Mutational Analysis of a Nanobody Against YgiN

The surface covered by the nanobody is a largely helical face of quinol monooxygenase YgiN from Hyphomicrobiales, together with parts of the neighbouring strands. It mixes acidic and basic side chains with hydrophobic ones.

Target sequence: MIIVTGHLRVAPDAIEALRPAAKRTLEATRQEKGCILYAFAEDLIDPGLIRIVERWEDWPSLEAHGKAPHMDAWRADLKNVEIIDREVIAHGAGEERIL

Starting nanobody (VHH) sequence: EVQLVESGGGLVQAGGSLRLFCAASGFTFDDYGMAWLRQAPGKRREWVADITSGGIADYADSVKDRFTISRDNAKNTVSLQMNSLKPEDTAIYFCARLNPFAYDLPIGHVDAYDYWGQGTQVTVSS

A model of the two together, with the target as the first chain:
Amino acid sequence: MIIVTGHLRVAPDAIEALRPAAKRTLEATRQEKGCILYAFAEDLIDPGLIRIVERWEDWPSLEAHGKAPHMDAWRADLKNVEIIDREVIAHGAGEERIL
Amino acid sequence: EVQLVESGGGLVQAGGSLRLFCAASGFTFDDYGMAWLRQAPGKRREWVADITSGGIADYADSVKDRFTISRDNAKNTVSLQMNSLKPEDTAIYFCARLNPFAYDLPIGHVDAYDYWGQGTQVTVSS
Repeated sequence: MIIVTGHLRVAPDAIEALRPAAKRTLEATRQEKGCILYAFAEDLIDPGLIRIVERWEDWPSLEAHGKAPHMDAWRADLKNVEIIDREVIAHGAGEERIL
Repeated sequence: EVQLVESGGGLVQAGGSLRLFCAASGFTFDDYGMAWLRQAPGKRREWVADITSGGIADYADSVKDRFTISRDNAKNTVSLQMNSLKPEDTAIYFCARLNPFAYDLPIGHVDAYDYWGQGTQVTVSS
């Protein structure tokens, strides 16, 4: 299992313009083979900070995600959005424990 | 081993045309978006055009209607037809492969690409 965590920071007023594209991307991604979890979440107290959390069955599933046509559309939708800050990291999962 | 090799650059007079080619090898070409970026003297590298794996093209405003990107999946090539060339089009032109793991970066960001060719020089004289 692959765990992806990160963030994307945009201007606080850019989120509403980006929301329709984000919705299309989330809905399409959640239908992909090997997608376990895929979410963008607005930070509760930091305007313009978008938290990213994903779980994928394996590295090939994550690579196929990056090649999907809806991800090409997402990159194009971001073309005119200033990304103030970005960090996205993927890890191979170790031992799982239910908390 | 992924390799991208550009060709077709040269010296051309303003108003002229050139066609650039990029030969790709070492990966399943059909699965990847490809792009042309350029770097003029003293400037940072900038996106010029890209083409998705499905053949959908997009262009920087400065080259729209003058440049055409295309791909030939049978030959593993990307090409850039450049018409109505201007002195400001003078740059080193790079072929690049879209990084599928950088999916949260805009298509115009240089870090969206994982492999680059060595570049081909285009010089447009006035």

Residues are numbered sequentially along each chain, rather than by an antibody scheme. Effects on binding, like the structures described here, come from a structure prediction model and have not been measured in a laboratory. Each variant is made from, and compared with, the best design so far, called the parent.

1. Asp31Trp in CDR1, with Leu98Trp and Pro106Asp in CDR3, is predicted to impair binding greatly. In the parent, Asp31 forms a salt bridge with target Lys67, Leu98 rests against target Arg75, and Pro106 lies on target Leu78 and Ile83. The variant cannot be placed reliably on YgiN. Added bulk, the lost ion pair and a charge beside hydrophobic residues are all plausible causes.

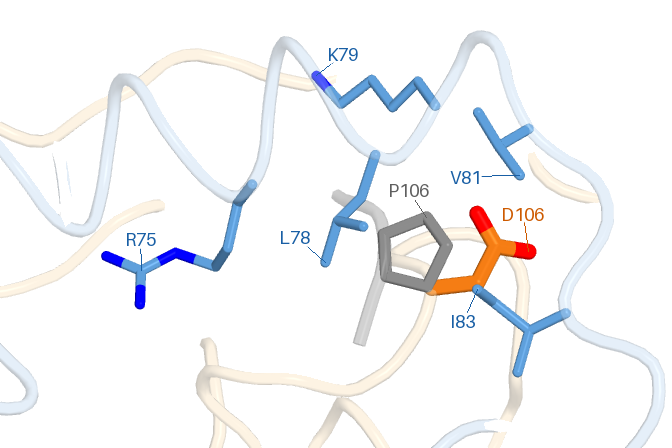
Pro106Asp, with the old side chain in gray, the new one in orange, and target residues including Leu78 and Ile83 in blue. These views use one predicted model apiece and draw its polar contacts as dashes; the text goes by what most predictions agree on, which may be fewer bonds.

2. The CDR1 variant Gly33Leu is expected to be a weaker binder. Glycine makes no steady contact, and leucine only grazes target Asp72. CDR3 contacts also shift: binder Asp104 loses its hydrogen bond to target Trp74, leaves the vicinity of Glu54 and meets Arg86 and Val88. The larger side chain may therefore disturb the fit beyond its own position.

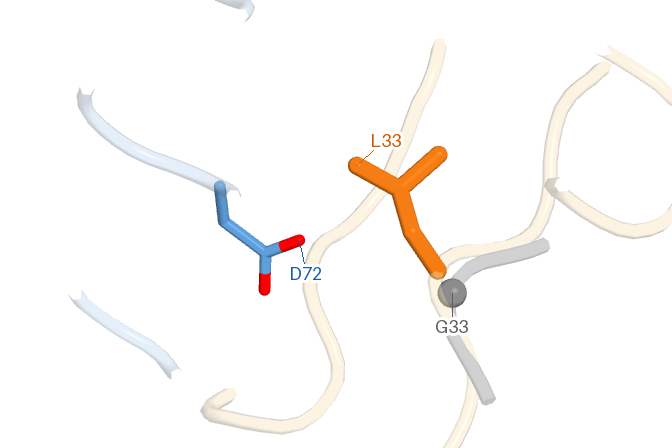
Gly33Leu beside target Asp72.

3. Combining Ser53Arg in CDR2 with Pro100Asp and Ile107Asp in CDR3 is predicted to impair binding severely. The parent's Ser53 brushes target Lys67 and Asp72, its Pro100 sits against target Glu63, Gly66 and Lys67, and its Ile107 leans on target Arg75. No dependable complex emerges for the variant. A carboxylate near Glu63 could be repelled, although the mutations cannot be judged separately.

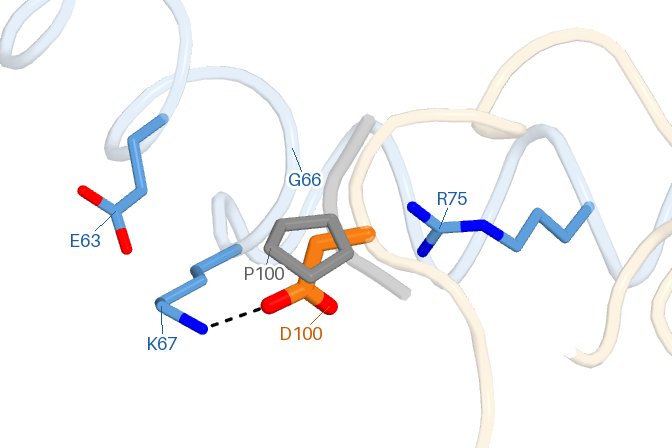
Pro100Asp with target Glu63, Gly66, Lys67 and Arg75.

4. With Phe101Lys and Pro106Trp in CDR3, the nanobody is expected to be a much weaker binder. In the parent, Phe101 contacts target Leu62 and Glu63, while Pro106 fits against target Leu78 and Ile83. The variant's position is uncertain, so its contacts are unknown. It may suffer from losing an aromatic surface, from exchanging a compact, rigid residue for a bulky one, or from both.

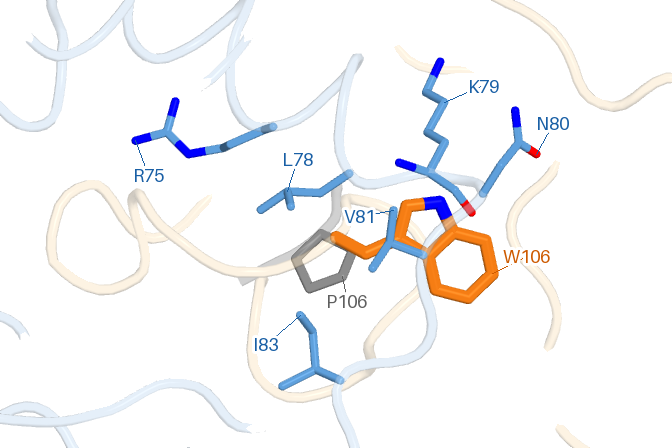
Pro106Trp near target Leu78, Lys79 and Ile83.

5. Asp58Tyr in CDR2, together with Asp104Asn and Ile107Val in CDR3, is predicted to improve binding. Position 58 trades a salt bridge with target Lys79 for packing against Ala76. Asn104 keeps the hydrogen bond to target Trp74 while removing a negative charge near Glu54, which probably relieves repulsion. Val107 retains the contact with target Arg75, adds a hydrogen bond between their backbones, and reaches Ala76 and Lys79. Any of these changes could contribute, and all three pass into the new parent.

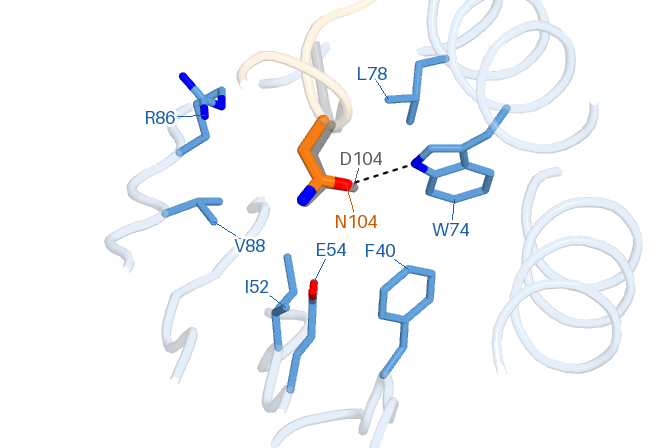
Asp104Asn among target residues including Glu54, Trp74, Arg86 and Val88.

6. The CDR3 variant Leu105Asp is expected to be a stronger binder. Leucine lies against target Arg86, and aspartate preserves that contact while adding a salt bridge. Elsewhere, binder His109 gains a hydrogen bond to the same arginine and binder Asn104 meets target Val88, although binder Pro106 loses contact with target Lys79 and Ile83. Charge pairing is the likely benefit, and this variant becomes the parent.

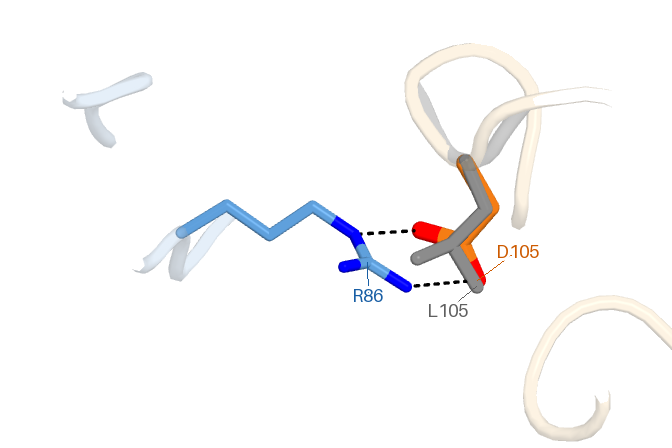
Leu105Asp beside target Arg86.

7. Gly33Asn in CDR1, with Asp105Leu and His109Ser in CDR3, leaves predicted binding about the same. Target Arg86 loses its salt bridge from position 105 and its hydrogen bond from position 109. In exchange, Asn33 forms a hydrogen bond to target Asp72, and Leu105 makes a backbone hydrogen bond with target Arg75. The gains and losses may cancel, and the parent is retained.

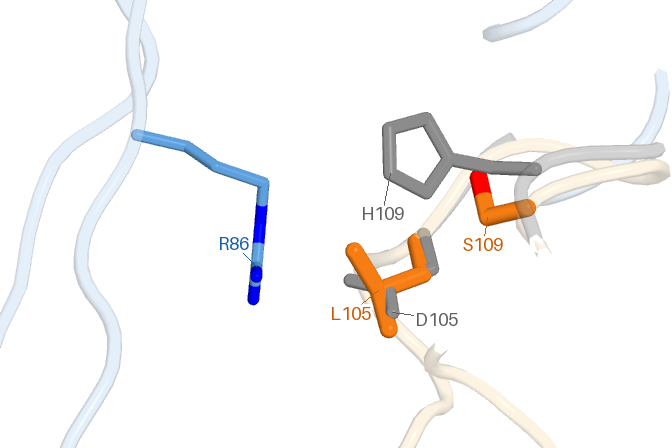
Asp105Leu and His109Ser with target Arg86.

8. Pro100Thr, in CDR3, is predicted to impair binding greatly. Threonine still touches target Gly66 and Lys67 but lacks proline's contact with Glu63. Binder Asn104 also leaves target Val88, while binder Asp31 gains a salt bridge with target Lys67. These modest changes hardly explain so large an effect. Proline restricts backbone rotation, so it may help to hold the loop in shape.

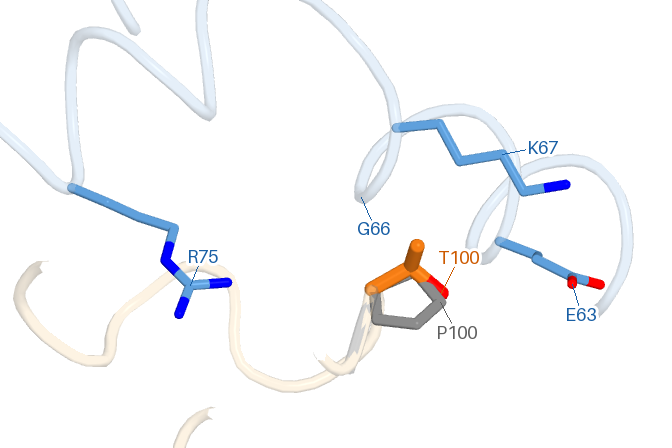
Pro100Thr with target Glu63, Gly66, Lys67 and Arg75.

9. A variant carrying Tyr32Glu in CDR1 and Asp105Ile and Pro106Ile in CDR3 is expected to be a far weaker binder. The mutations remove a tyrosine that hydrogen-bonds to target Glu63 and Lys67, the charged partner of target Arg86, and the proline against target Leu78. The model finds no convincing arrangement for the complex, and the share of each loss is unknown.

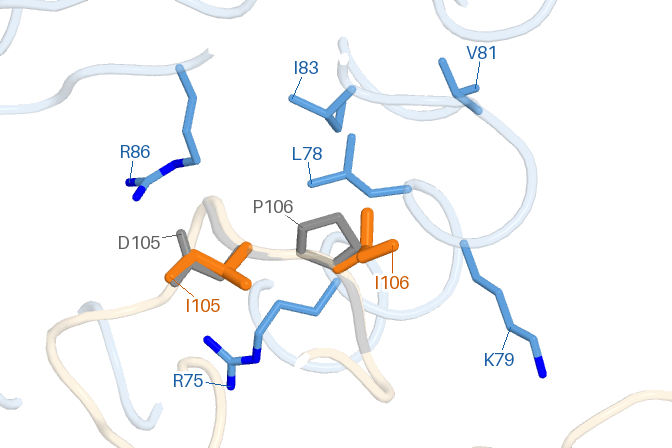
Pro106Ile and Asp105Ile near target Leu78, Ile83 and Arg86.

10. Together, the CDR3 mutations Leu98Phe and His109Ser are predicted to improve binding. The parent's Leu98 only skims target Arg75, whereas phenylalanine settles against it, perhaps because a flat ring suits arginine's broad side chain. Ser109 gives up histidine's hydrogen bond and most of its contact with target Arg86, and binder Phe101 gains contact with target Trp59. Neither mutation is tested alone, and both enter the new parent.

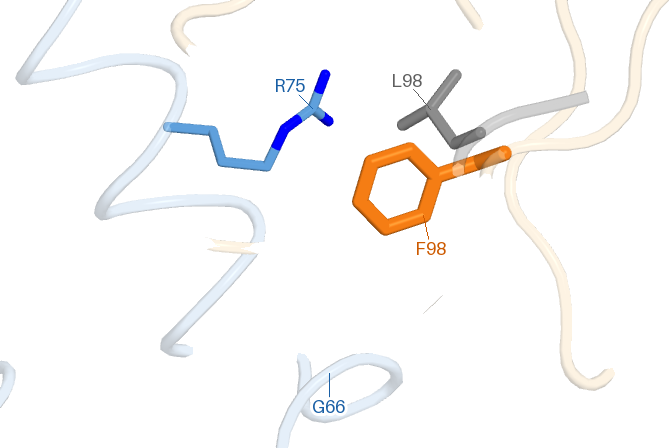
Leu98Phe with target Gly66 and Arg75.

11. A much weaker binder is expected from Thr52Tyr in CDR2. Threonine sits against target Asp72 in the parent, but the tyrosine variant has no well-defined position on YgiN. A reasonable inference is that this site lacks room for a large ring.

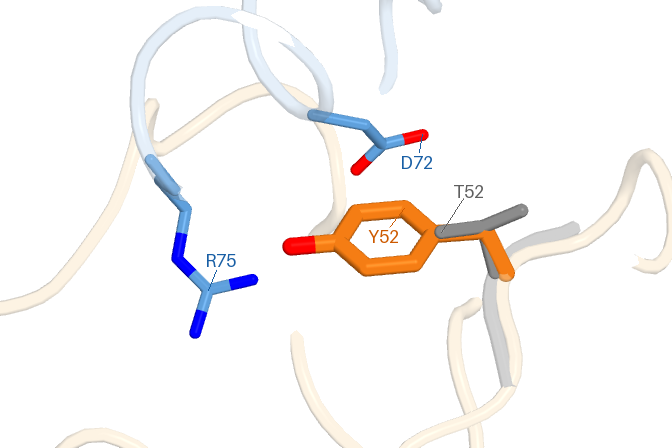
Thr52Tyr, laid onto the parent's pose, with target Asp72 and Arg75.

12. Tyr32Val, Asp50Gln and Asp105Gln, in CDR1, CDR2 and CDR3 respectively, are predicted to impair binding. Valine loses the tyrosine's hydrogen bonds to target Glu63 and Lys67. The parent's Asp50 and Asp105 form salt bridges with target Arg75 and Arg86, respectively, which neutral glutamines cannot reproduce. A salt bridge gained between binder Asp31 and target Lys67 apparently does not compensate.

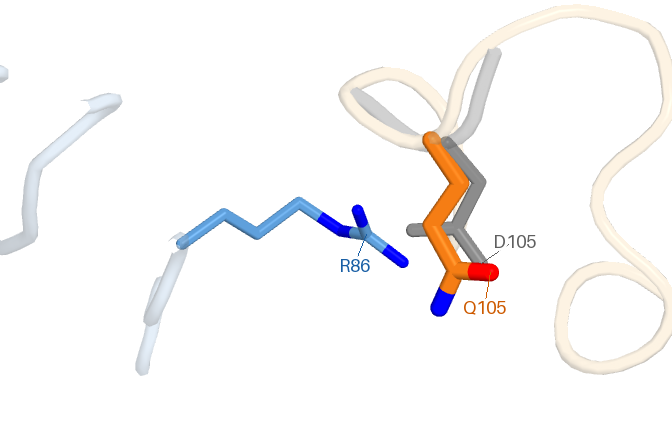
Asp105Gln beside target Arg86.

13. With Gly33Leu in CDR1 and Phe98Pro and Asp105Leu in CDR3, the design is expected to be a far weaker binder. Leu33 gains contact with target Asp72, but Pro98 scarcely reaches target Arg75, and Leu105 touches target Arg86 without pairing with its charge. The hydrogen bonds of binder Tyr32 and the salt bridge of binder Asp50 also disappear, suggesting a disturbance that spreads across the loops.

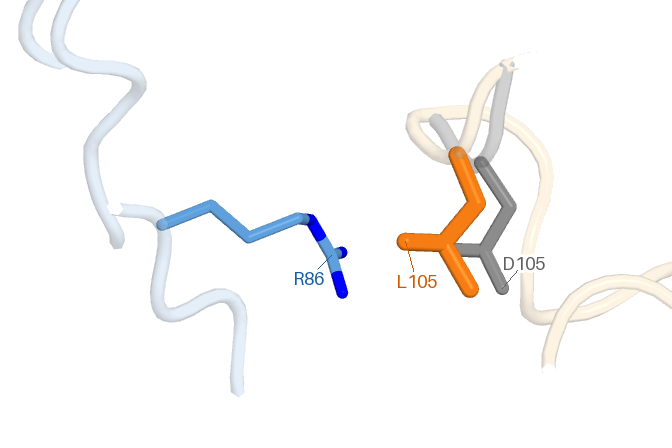
Asp105Leu beside target Arg86.

14. The CDR2 pair Asp50Ile and Thr52Lys is predicted to impair binding severely. Isoleucine removes the salt bridge partner of target Arg75, and lysine replaces the short side chain against target Asp72. Lysine could in principle pair with that aspartate, but no reliable complex is obtained. The lost ion pair or crowding at position 52 may be responsible.

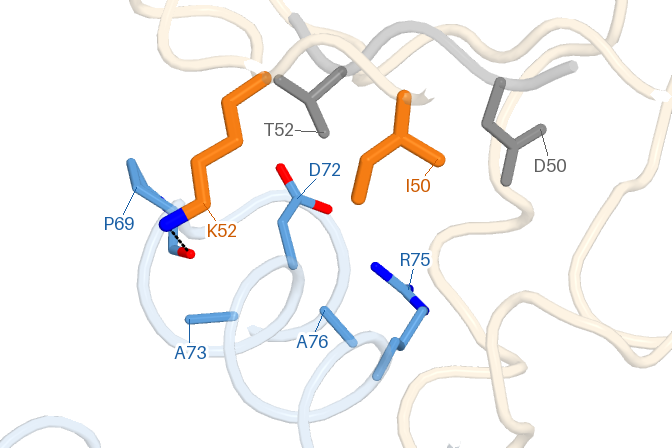
Thr52Lys and Asp50Ile near target Asp72, Arg75 and Ala76.

15. The CDR3 variant Tyr103Leu is expected to be a much weaker binder. Tyrosine hydrogen-bonds to target Glu54 and nestles among Leu62, His65, Gly66 and Met71. Leucine keeps only the contact with His65. The site appears to favor a long aromatic side chain with a polar tip, and leucine offers neither the reach nor the hydroxyl.

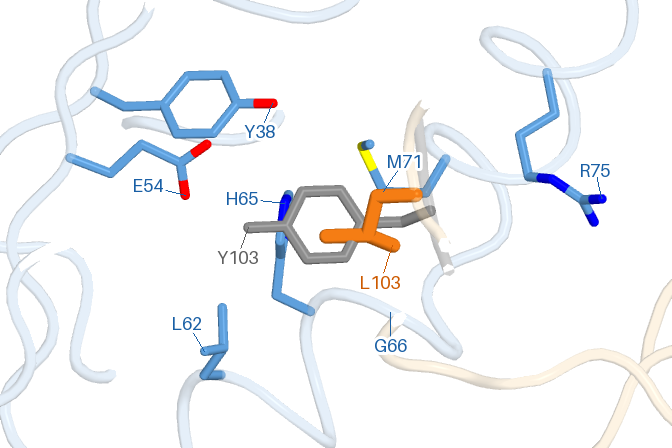
Tyr103Leu among target Glu54, Leu62, His65, Gly66 and Met71.

16. Asp50Pro in CDR2, with Phe98Asn and Ala102Gly in CDR3, is predicted to impair binding greatly. Pro50 loses the salt bridge with target Arg75, which Gly102, like alanine, only brushes. Asn98 still contacts that arginine and adds a hydrogen bond to target Asp72. New backbone hydrogen bonds to Arg75 appear, but binder Tyr32 and Pro100 lose their contacts with target Glu63, and binder Phe101 leaves target Trp59. The added hydrogen bonds seem insufficient to offset these losses.

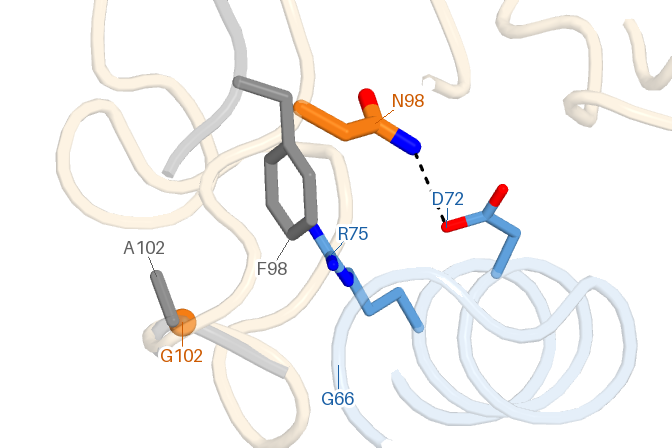
Phe98Asn and Ala102Gly with target Gly66, Asp72 and Arg75.

The best design overall is variant 10, which carries Asp58Tyr, Leu98Phe, Asp104Asn, Leu105Asp, Ile107Val and His109Ser. Its interface is modelled with confidence, and it is expected to be a much stronger binder than the starting nanobody.

Final sequence: EVQLVESGGGLVQAGGSLRLFCAASGFTFDDYGMAWLRQAPGKRREWVADITSGGIAYYADSVKDRFTISRDNAKNTVSLQMNSLKPEDTAIYFCARFNPFAYNDPVGSVDAYDYWGQGTQVTVSS

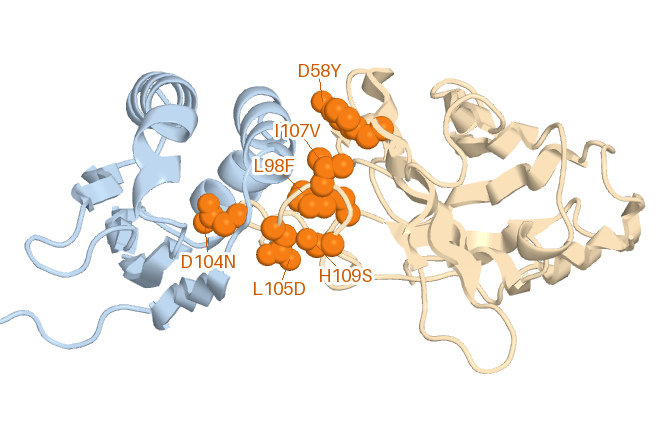
The final complex, with the target in pale blue, the binder in pale orange, and side chains that differ from the start as orange spheres.

The predictions favor an interface carried mainly by CDR3. Single mutations give the clearest evidence, supporting proline at binder position 100 against the target helix bearing Glu63, tyrosine at 103 reaching target Glu54, and aspartate at 105 opposite target Arg86. In CDR2, they support compact threonine at 52 beside target Asp72.

Combined mutations suggest, less firmly, phenylalanine at binder position 98 and aspartate at 50 around target Arg75, and a neutral amide at 104 near target Glu54 and Trp74. They are also consistent with aromatic residues at binder positions 32, 58 and 101, and with compact nonpolar ones at 106 and 107. The predictions disfavor bulk at 52, leucine at 33 (where asparagine appears tolerated in combination), replacement of the CDR3 prolines or Tyr103, and combinations that put charges at the loop's nonpolar contacts, positions 100, 101, 106 and 107.